The target was the inhibitor I9 domain of the subtilisin-like protease CPC735_012930 from Coccidioides posadasii.

Target sequence: SYIVVMKDGTSSSDLKSHMNWAANVHHGNLAKQGPSRSIGFQFSFDIGGWRGYSGKFDNDTLNAIVNNAHVKYVEPDRM

Starting antibody Fv, numbered sequentially along each chain: VH: QVQLVQSGAEVKKPGASVKVSCKAFGYIPRIRIIHWVRQAPGQGLEWVGWIGPQKGETNYAQKFQGRVTMTRDTSISTAYMELSRLRSDDTAVYYCARLSIALRSLDIWGQGTMVTVSS VL: DIQMTQSPSSVSASVGDRVTIACRASESIGNNLNWYQQRPGKAPQLLIYAASDLESGVPSRFSGSGSGTDFTLTINSLQPEDFATYYCQQLDLQRATFGGGTKLEIK

Predicted structure:
């Protein structure tokens, strides 16, 4: 699993919009591959303004997320 | 692999303060959310609070509010817990532990720091 | 805050026995329930997360079950290294609460 951390000052609404965008990217990848690959969001977090989410994503989806303007960084949750 | 290493045992008198450190080693250089948990001799685990990775945001158990201060130094991957106005019932082993967001659990624990408060 | 009630507080058992430990939350916590094992003189170690998922390296003789308010940890075919204290824990991203612990002793 990876965590995706949003840039400092990202609002709750911006996080929600980003996650909707990321979900659409993920669904697009599922449509290309069929319904048997269900990888996606696990949890979102907002801990005193530290905002983001965890998930299991394929490489194409991770690349899109890493390059998103609202994303500060992406890293493995464990390791 | 990630490892948390805590500072050594402390002996303090009532009314003093103690500051325990917790240094992260391993692949990920950023400290994330660090929980502090204590255990009095022969007793169960008691949650003290946590410190976050971004602005030093904290959340303390009500019992410790006003006496505990958690801080961090991201440049050396170290979290700190300071407990003031110590009394004998603060004698305990103090643990730091890392929160895994994906597991929503404390997956890596420090070795513990014994703090003894006696006259 | 959510209160976690763990029972029994201690249990005596023999190697090879099956042991069940209960944990009850004061309100529904879904599956946000963790179990930790603490051997004498050691730090706790994560055993089970999300009520039923085993942490890496945990033997399959351990299992967790339940959701909502009632949870159990089961150890099948108890081994000498399993004599330890077990804690359940509710953890949301804001606060955490431990159960009182269950000390598992050799009979």
């Amino acid at each position: 699993s990876y965590i995706v951390v949003m840039k400092d000052g990202t609002s709750s609404s911006d996080l929600k919009s980003h996650m909707n965008w990321a979900a659409n990217v993920h669904h697009g990848n599922l449509a290309k591959q069929g319904p048997s690959r269900s990888i996606g969001f696990q949890f979102s977090f907002d801990i005193g303004g530290w905002r983001g989410y965890s998930g299991k994503f394929d490489n194409d989806t991770l690349n899109a997320i890493v390059n998103n303007a609202h994303v500060k960084y992406v890293e493995p949750d464990r390791m | 692999q990630v490892q948390l290493v805590q500072s050594g045992a402390e002996v303090k008198k009532p009314g003093a303060s103690v500051k325990v450190s917790c240094k992260a080693f391993g692949y990920i250089p950023r400290i994330r959310i660090i929980h502090w948990v204590r255990q009095a001799p022969g007793q169960g685990l008691e949650w003290v609070g946590w410190i976050g990775p971004q602005k030093g945001e904290t959340n303390y158990a009500q019992k410790f509010q006003g006496r505990v201060t958690m801080t961090r130094d991201t440049s050396i991957s170290t979290a700190y817990m300071e407990l003031s106005r110590l009394r004998s019932d603060d004698t305990a082993v103090y643990y730091c532990a890392r929160l895994s967001i994906a597991l929503r659990s404390l997956d890596i624990w420090g070795q513990g720091t014994m703090v003894t408060v006696s006259s | 805050d959510i209160q976690m009630t763990q029972s029994p507080s201690s249990v005596s058992a023999s190697v090879g026995d099956r042991v069940t430990i209960a944990c009850r939350a004061s309100e529904s916590i879904g599956n946000n329930l963790n179990w930790y094992q603490q051997r004498p003189g050691k730090a706790p170690q994560l055993l089970i997360y999300a009520a039923s998922d085993l942490e890496s390296g945990v033997p399959s003789r351990f299992s967790g079950s339940g959701s909502g308010t009632d949870f159990t940890l089961t150890i099948n075919s108890l081994q000498p290294e399993d004599f330890a204290t077990y804690y359940c824990q509710q953890l949301d991203l804001q606060r955490a609460t431990f159960g009182g612990g269950t000390k598992l002793e050799i009979k």

All structures and binding outcomes described here were computed, not measured.

The first mutant was heavy I28M/Q54Y/R98W/R104L. Originally, heavy I28 touched target M79, heavy Q54 met target D8 and W50, heavy R98 lay near the like-charged target R78, and heavy R104 rested on target F43. The mutant was inferior by the score, leaving the starting design as the incumbent. The tyrosine spread over the target's G48–W50 stretch but lost glutamine's hydrogen bond to target D8, and the tryptophan found no lasting partner. Either may have contributed.

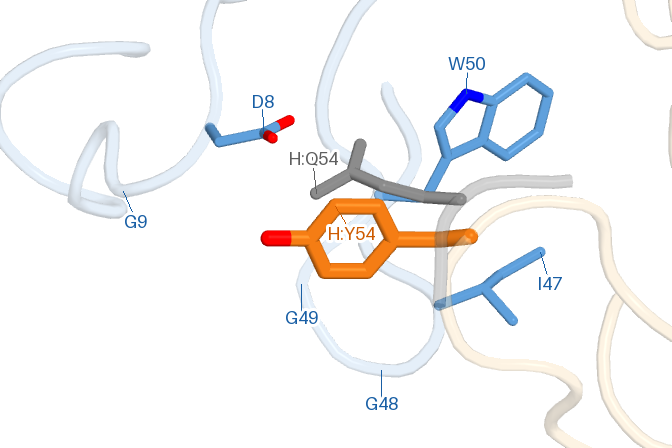
Heavy Q54Y near target D8 and I47–W50, with the old side chain gray, the new one orange and target residues blue. Throughout, dashed lines are the polar contacts of just the one model drawn; the text counts only contacts that most of the models share.

Heavy Q54E was paired with light E55Q, altering the hydrogen bond partner of target D8 and a salt bridge partner of target R78. By the score, the pair was inferior. Heavy E54 bridged to target K72 but sat near the acidic target D8, while light Q55 held target R78 by only a hydrogen bond. Repulsion and the lost charge pair probably outweighed the gain.

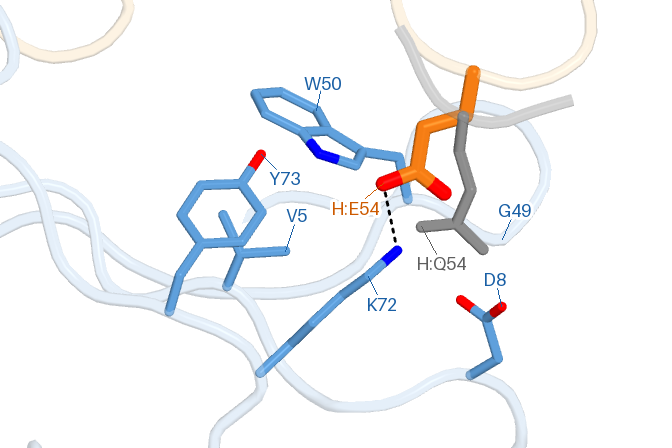
Heavy Q54E with target D8, W50 and K72.

Heavy I28Y/D107W replaced an isoleucine lying against target M79 and an aspartate paired with target R78. It proved inferior to the incumbent. The tyrosine touched target P76 and the tryptophan leaned on target R78, apparently a poor substitute for a salt bridge.

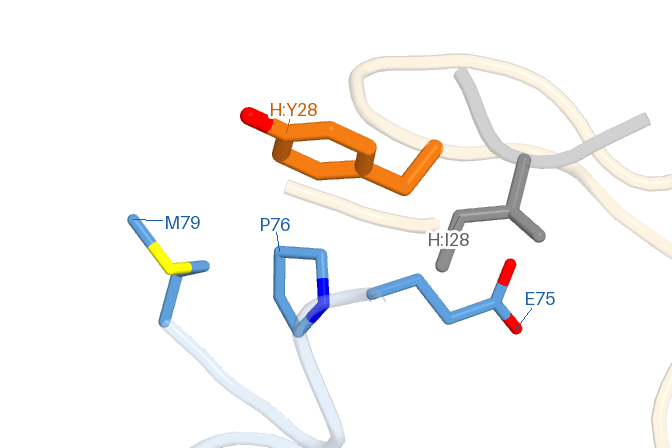
Heavy I28Y with target E75, P76 and M79.

Heavy Y27I/R30L/S100Y/D107E changed residues that contacted, respectively, target M79, Y73 and E75, D77, and R78. The score placed it far below the incumbent. No reliable binding arrangement emerged. Removing both the arginine paired with target E75 and the serine bonded to target D77 was a plausible but unisolated cause.

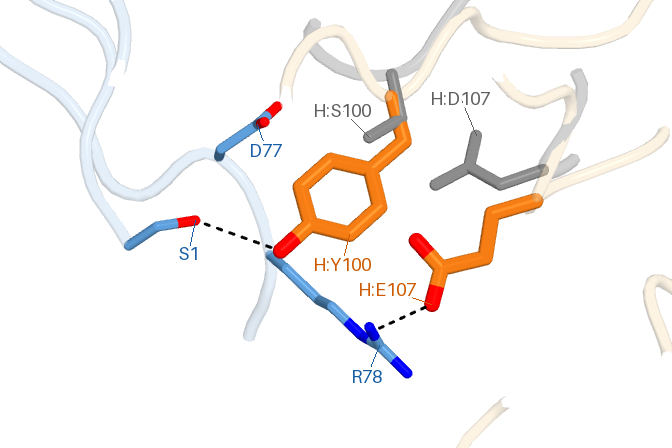
Heavy S100Y/D107E with target S1, D77 and R78.

Next came heavy R32K/A102H. Heavy R32 had formed salt bridges with target E75 and D77, and heavy A102 had nestled against target D77 with a backbone hydrogen bond. This mutant was far inferior, and its placement on the target was uncertain. Histidine may have crowded a tight site, or lysine may have failed to reproduce arginine's hydrogen bonds.

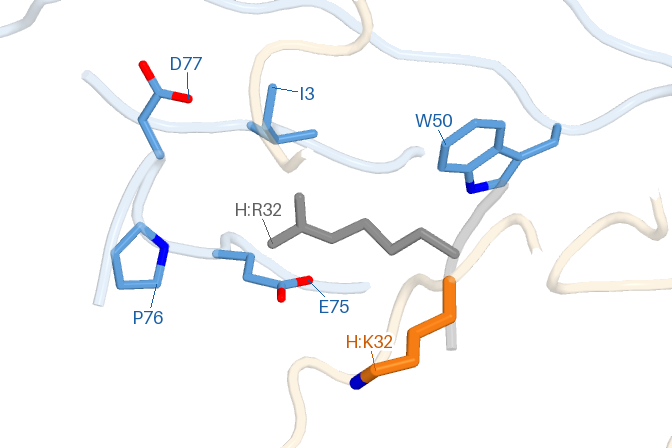
Heavy R32K with target I3, E75, P76 and D77.

Heavy Q54Y/E57L/I101K was combined with light L93W. Heavy Q54 had bonded to target D8, heavy E57 had grazed the surface, heavy I101 had sat among target I3, F45 and W50, and light L93 had covered target F45 and I47. The result was far inferior by the score, with no trustworthy model of the complex. A charge in place of the isoleucine in that hydrophobic patch was one likely cause.

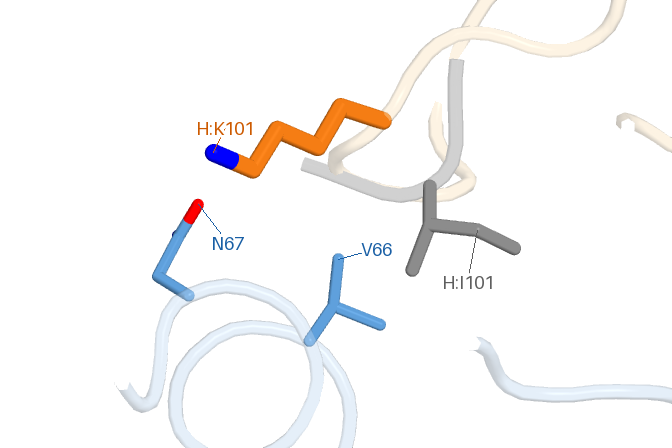
Heavy I101K near target V66 and N67, with the old binder superimposed on the new pose.

Heavy A102S added only a hydroxyl to the alanine beside target D77. It was far inferior to the incumbent. The complex could not be modelled reliably, so no contacts explained why so small a change cost so much in this background.

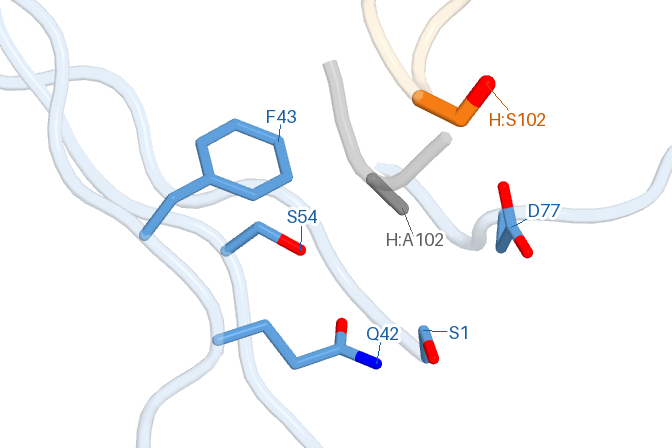
Heavy A102S with target S1, Q42, F43 and D77.

In heavy R32M/S100K/I101S/R104W, the first three original residues all bonded to target D77, the isoleucine also filled the hydrophobic patch, and heavy R104 touched target F43. The combination scored as far inferior and had no dependable binding mode. Disturbing polar and hydrophobic anchors together probably left too little to orient the antibody.

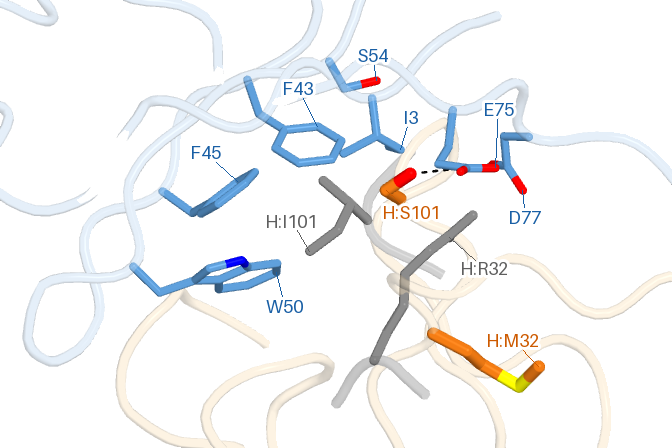
Heavy R32M/I101S with target I3, F45, W50, E75 and D77.

Heavy E57W/R104F put aromatic rings in place of a glutamate skimming target I47, G48 and W50 and the arginine on target F43. The outcome was inferior by the score. The tryptophan covered target I47–W50 and the phenylalanine kept target F43, but heavy R32 lost its hydrogen bond to the target P76 backbone and heavy Y27 left target M79. The added bulk may have shifted these other contacts.

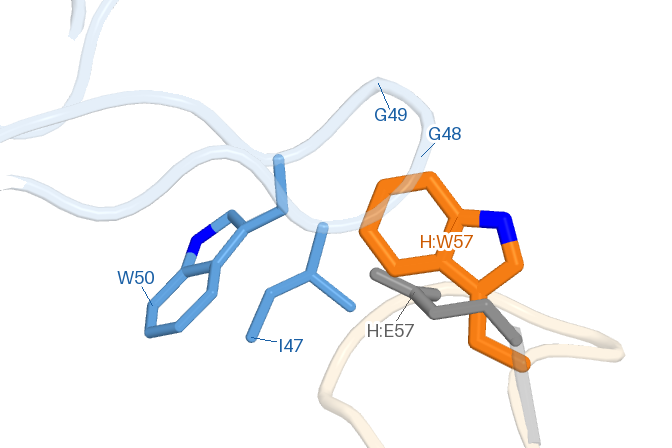
Heavy E57W with target I47, G48, G49 and W50.

The same glutamate and arginine were then changed in heavy E57K/R104L. This mutant was comparable by the score and was not retained. The lysine reached target G48, while the leucine made no persistent contact, suggesting that neither position was decisive here.

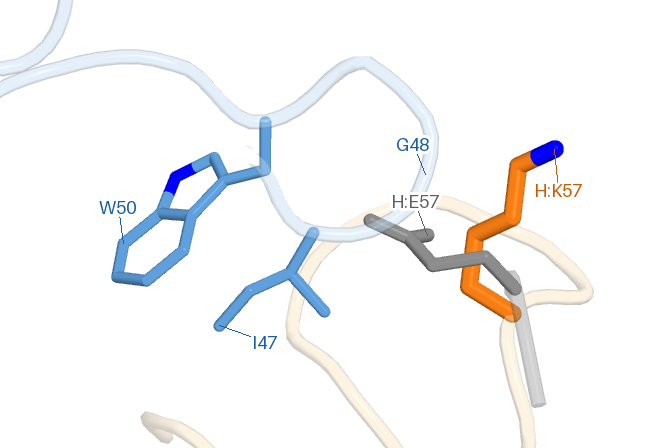
Heavy E57K with target I47, G48 and W50.

Heavy R32L/R104K removed the arginine bridging target E75 and D77 and exchanged the one on target F43. Superior by the score, it became the incumbent. Heavy L32 had no stable target contact, and heavy K104 stayed on target F43. Heavy I31 now lay against target I3 and W50, and heavy R30 traded its salt bridge with target E75 for a backbone hydrogen bond. The gain plausibly came from CDR-H1 resettling onto the hydrophobic patch, although the mutations were not separated.

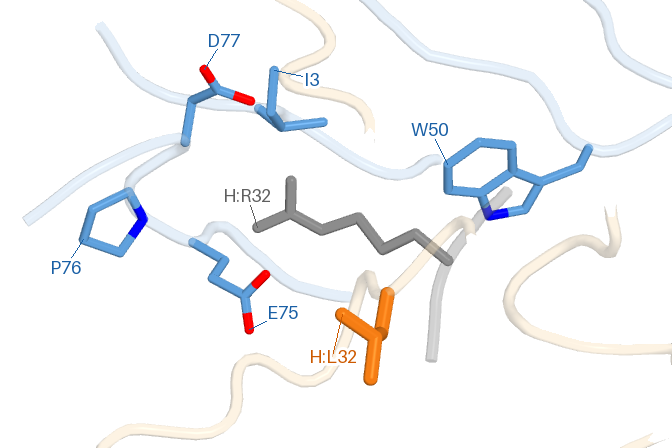
Heavy R32L with target I3, W50, E75 and D77.

Heavy R98E reversed the charge of a residue that, in the new incumbent, held target D77 through a salt bridge and a hydrogen bond to its backbone. The mutant was far inferior and could not be positioned with confidence. Attraction to the aspartate had presumably become repulsion.

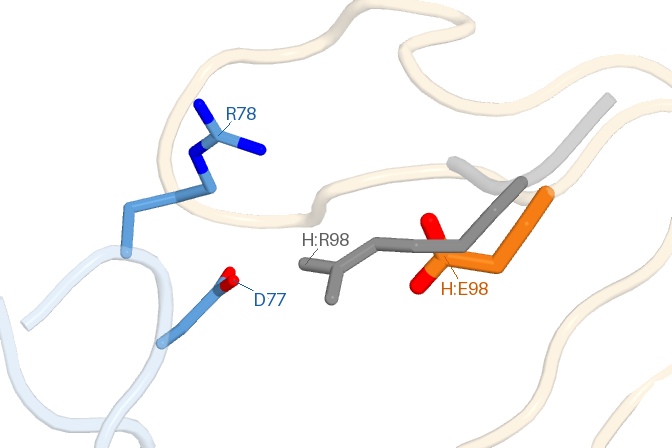
Heavy R98E with target D77 and R78.

Heavy K104F replaced the lysine resting on target F43. The score was essentially unchanged, and the incumbent stood. The ring kept that contact, while heavy Y27 gained target P76 and R78 and heavy I31 lost target W50, Y73 and E75. These shifts may have cancelled.

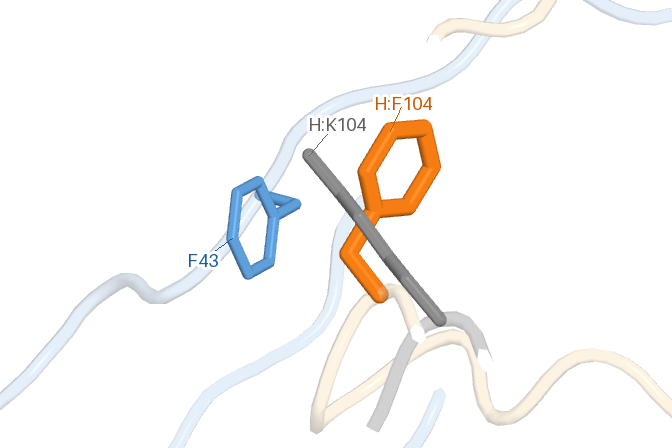
Heavy K104F with target F43.

Heavy I31L/E57K/A102S/K104R followed. Heavy I31 had touched target I3, V5, W50, Y73 and E75, heavy E57 was peripheral, and heavy A102 and K104 met target D77 and F43, respectively. The mutant was superior by the score and was carried forward. Heavy L31 settled on target F45 and W50, heavy K57 reached target G48, heavy S102 added a hydrogen bond to target D77, and the restored arginine kept target F43. No mutation could be credited alone. The serine, so costly earlier, was now accommodated, perhaps because heavy R32 no longer engaged the same aspartate.

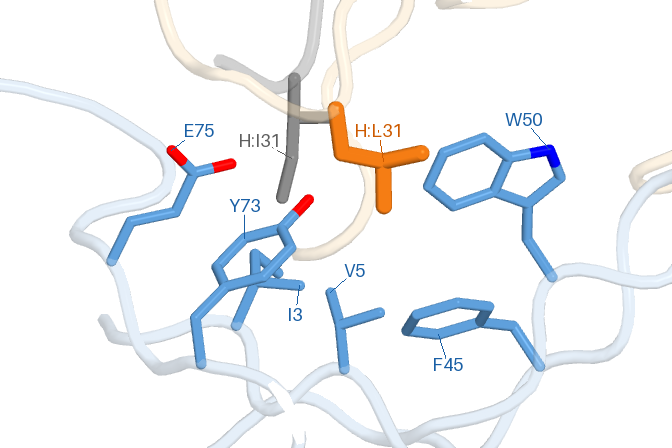
Heavy I31L with target I3, V5, F45, W50, Y73 and E75.

Light L93W enlarged the side chain covering target F45 and I47. It scored about level with the incumbent and was not kept. The tryptophan preserved both contacts, reached target F43 and bonded to the target S44 backbone, so the contacts did not explain the lack of benefit.

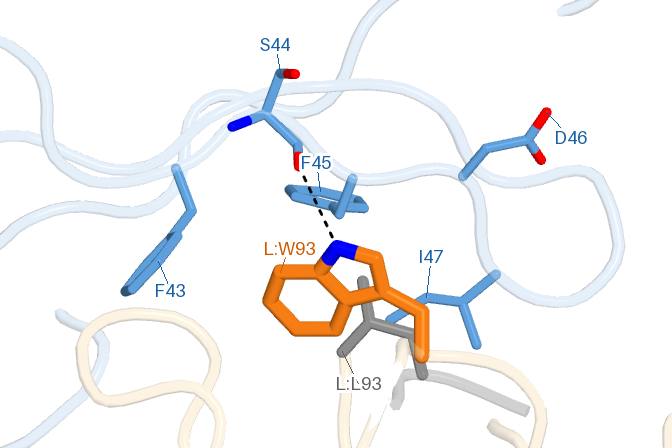
Light L93W with target F43, S44, F45 and I47.

Heavy K57L removed the charge next to target G48. The score showed no real difference, and lysine was retained. Leucine touched the same glycine, implying that this contact did not need a charge.

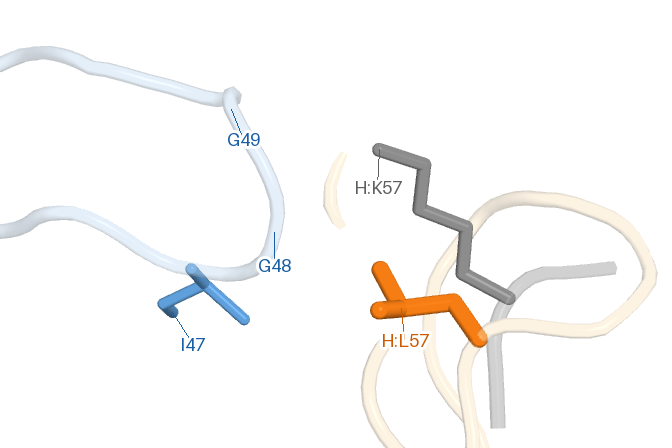
Heavy K57L with target I47, G48 and G49.

Heavy Q54M and light E55W replaced a glutamine that now only brushed target W50 and a glutamate paired with target R78. Together they were inferior by the score. The methionine lay along target G48–W50, and the tryptophan met target R78 without a salt bridge. Heavy S102 also lost its backbone hydrogen bond to target D77. As with heavy D107W, an aromatic ring seemed a poor replacement for an acid.

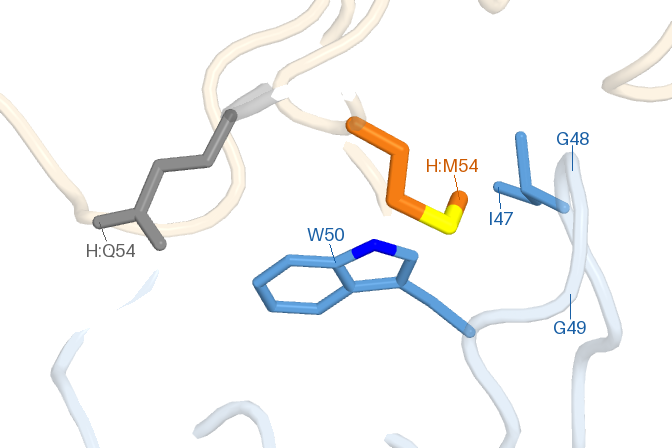
Heavy Q54M with target I47, G48, G49 and W50.

Heavy P53I replaced a CDR-H2 proline that rested on target W50. It was slightly superior by the score and became the incumbent. The isoleucine itself made no lasting contact, but heavy K55 gained a salt bridge with target D8 and a hydrogen bond to the target G49 backbone. Releasing proline's backbone constraint may have let the loop adjust.

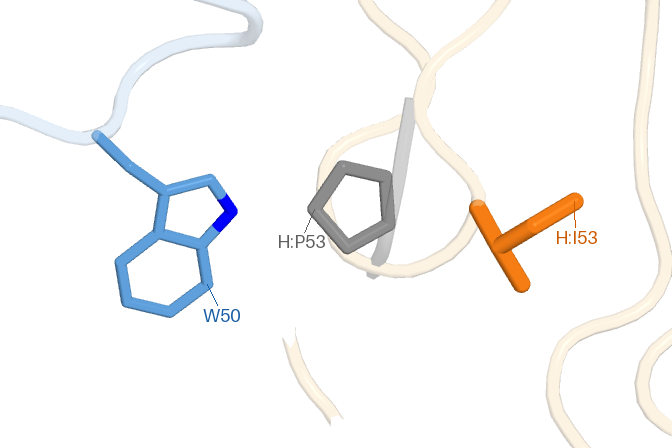
Heavy P53I with target W50.

Heavy R30H/S100N altered an arginine that lay on target Y73, with a backbone hydrogen bond to target E75, and the serine bonded to target D77. By the score it was far inferior, and the bound geometry was unresolved. Histidine may have lacked the reach, or asparagine may have crowded the aspartate.

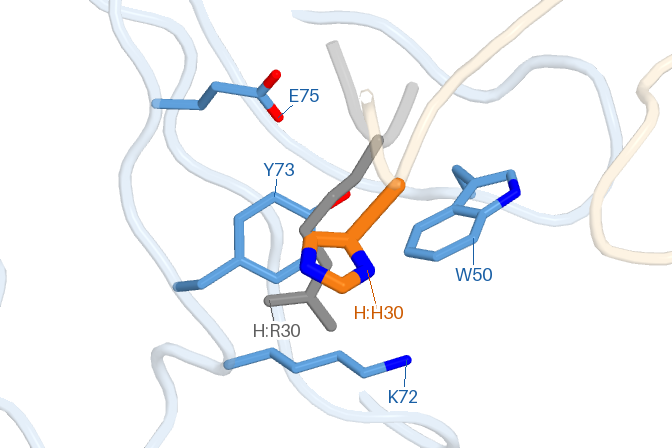
Heavy R30H with target W50, K72, Y73 and E75.

The best design overall carried heavy I31L/R32L/P53I/E57K/A102S and an unchanged light chain. It was far superior to the start by the score, with a confidently predicted interface.

Final design: VH: QVQLVQSGAEVKKPGASVKVSCKAFGYIPRLLIIHWVRQAPGQGLEWVGWIGIQKGKTNYAQKFQGRVTMTRDTSISTAYMELSRLRSDDTAVYYCARLSISLRSLDIWGQGTMVTVSS VL: DIQMTQSPSSVSASVGDRVTIACRASESIGNNLNWYQQRPGKAPQLLIYAASDLESGVPSRFSGSGSGTDFTLTINSLQPEDFATYYCQQLDLQRATFGGGTKLEIK

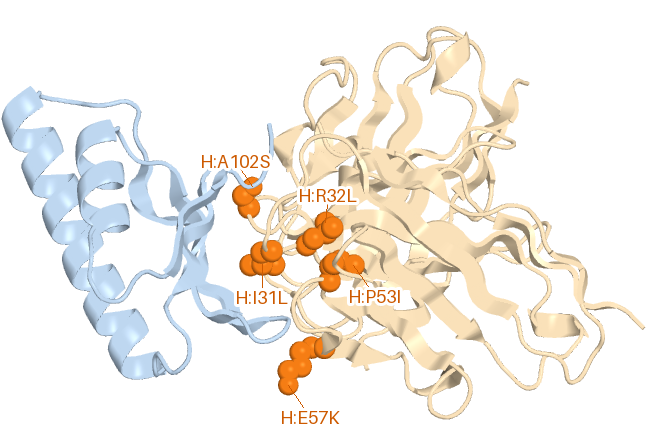
The final complex, with the target pale blue, the binder pale orange and side chains differing from the start as orange spheres.

The predictions favored a binder that surrounded target D77 with a positive charge at heavy 98, small hydrogen-bonding side chains at heavy 100 and 102, and backbone bonds from CDR-H3. Serine at heavy 102 suited only the later background, which included heavy L32. Target R78 was best served by acids at heavy 107 and light 55. The target's I3, F45 and W50 patch favored aliphatic residues at heavy 31 and 101, flanked by heavy R30 on target Y73 and, with a small gain from replacing heavy P53, heavy K55 at target D8. Heavy 57, heavy 104 and light 93 tolerated substitution, but extra bulk there brought no predicted benefit. The predictions disfavored an acid at heavy 98 and, on the evidence of combined mutations only, polar or charged residues at heavy 101, larger ones at heavy 100, and loss of either acid beside target R78.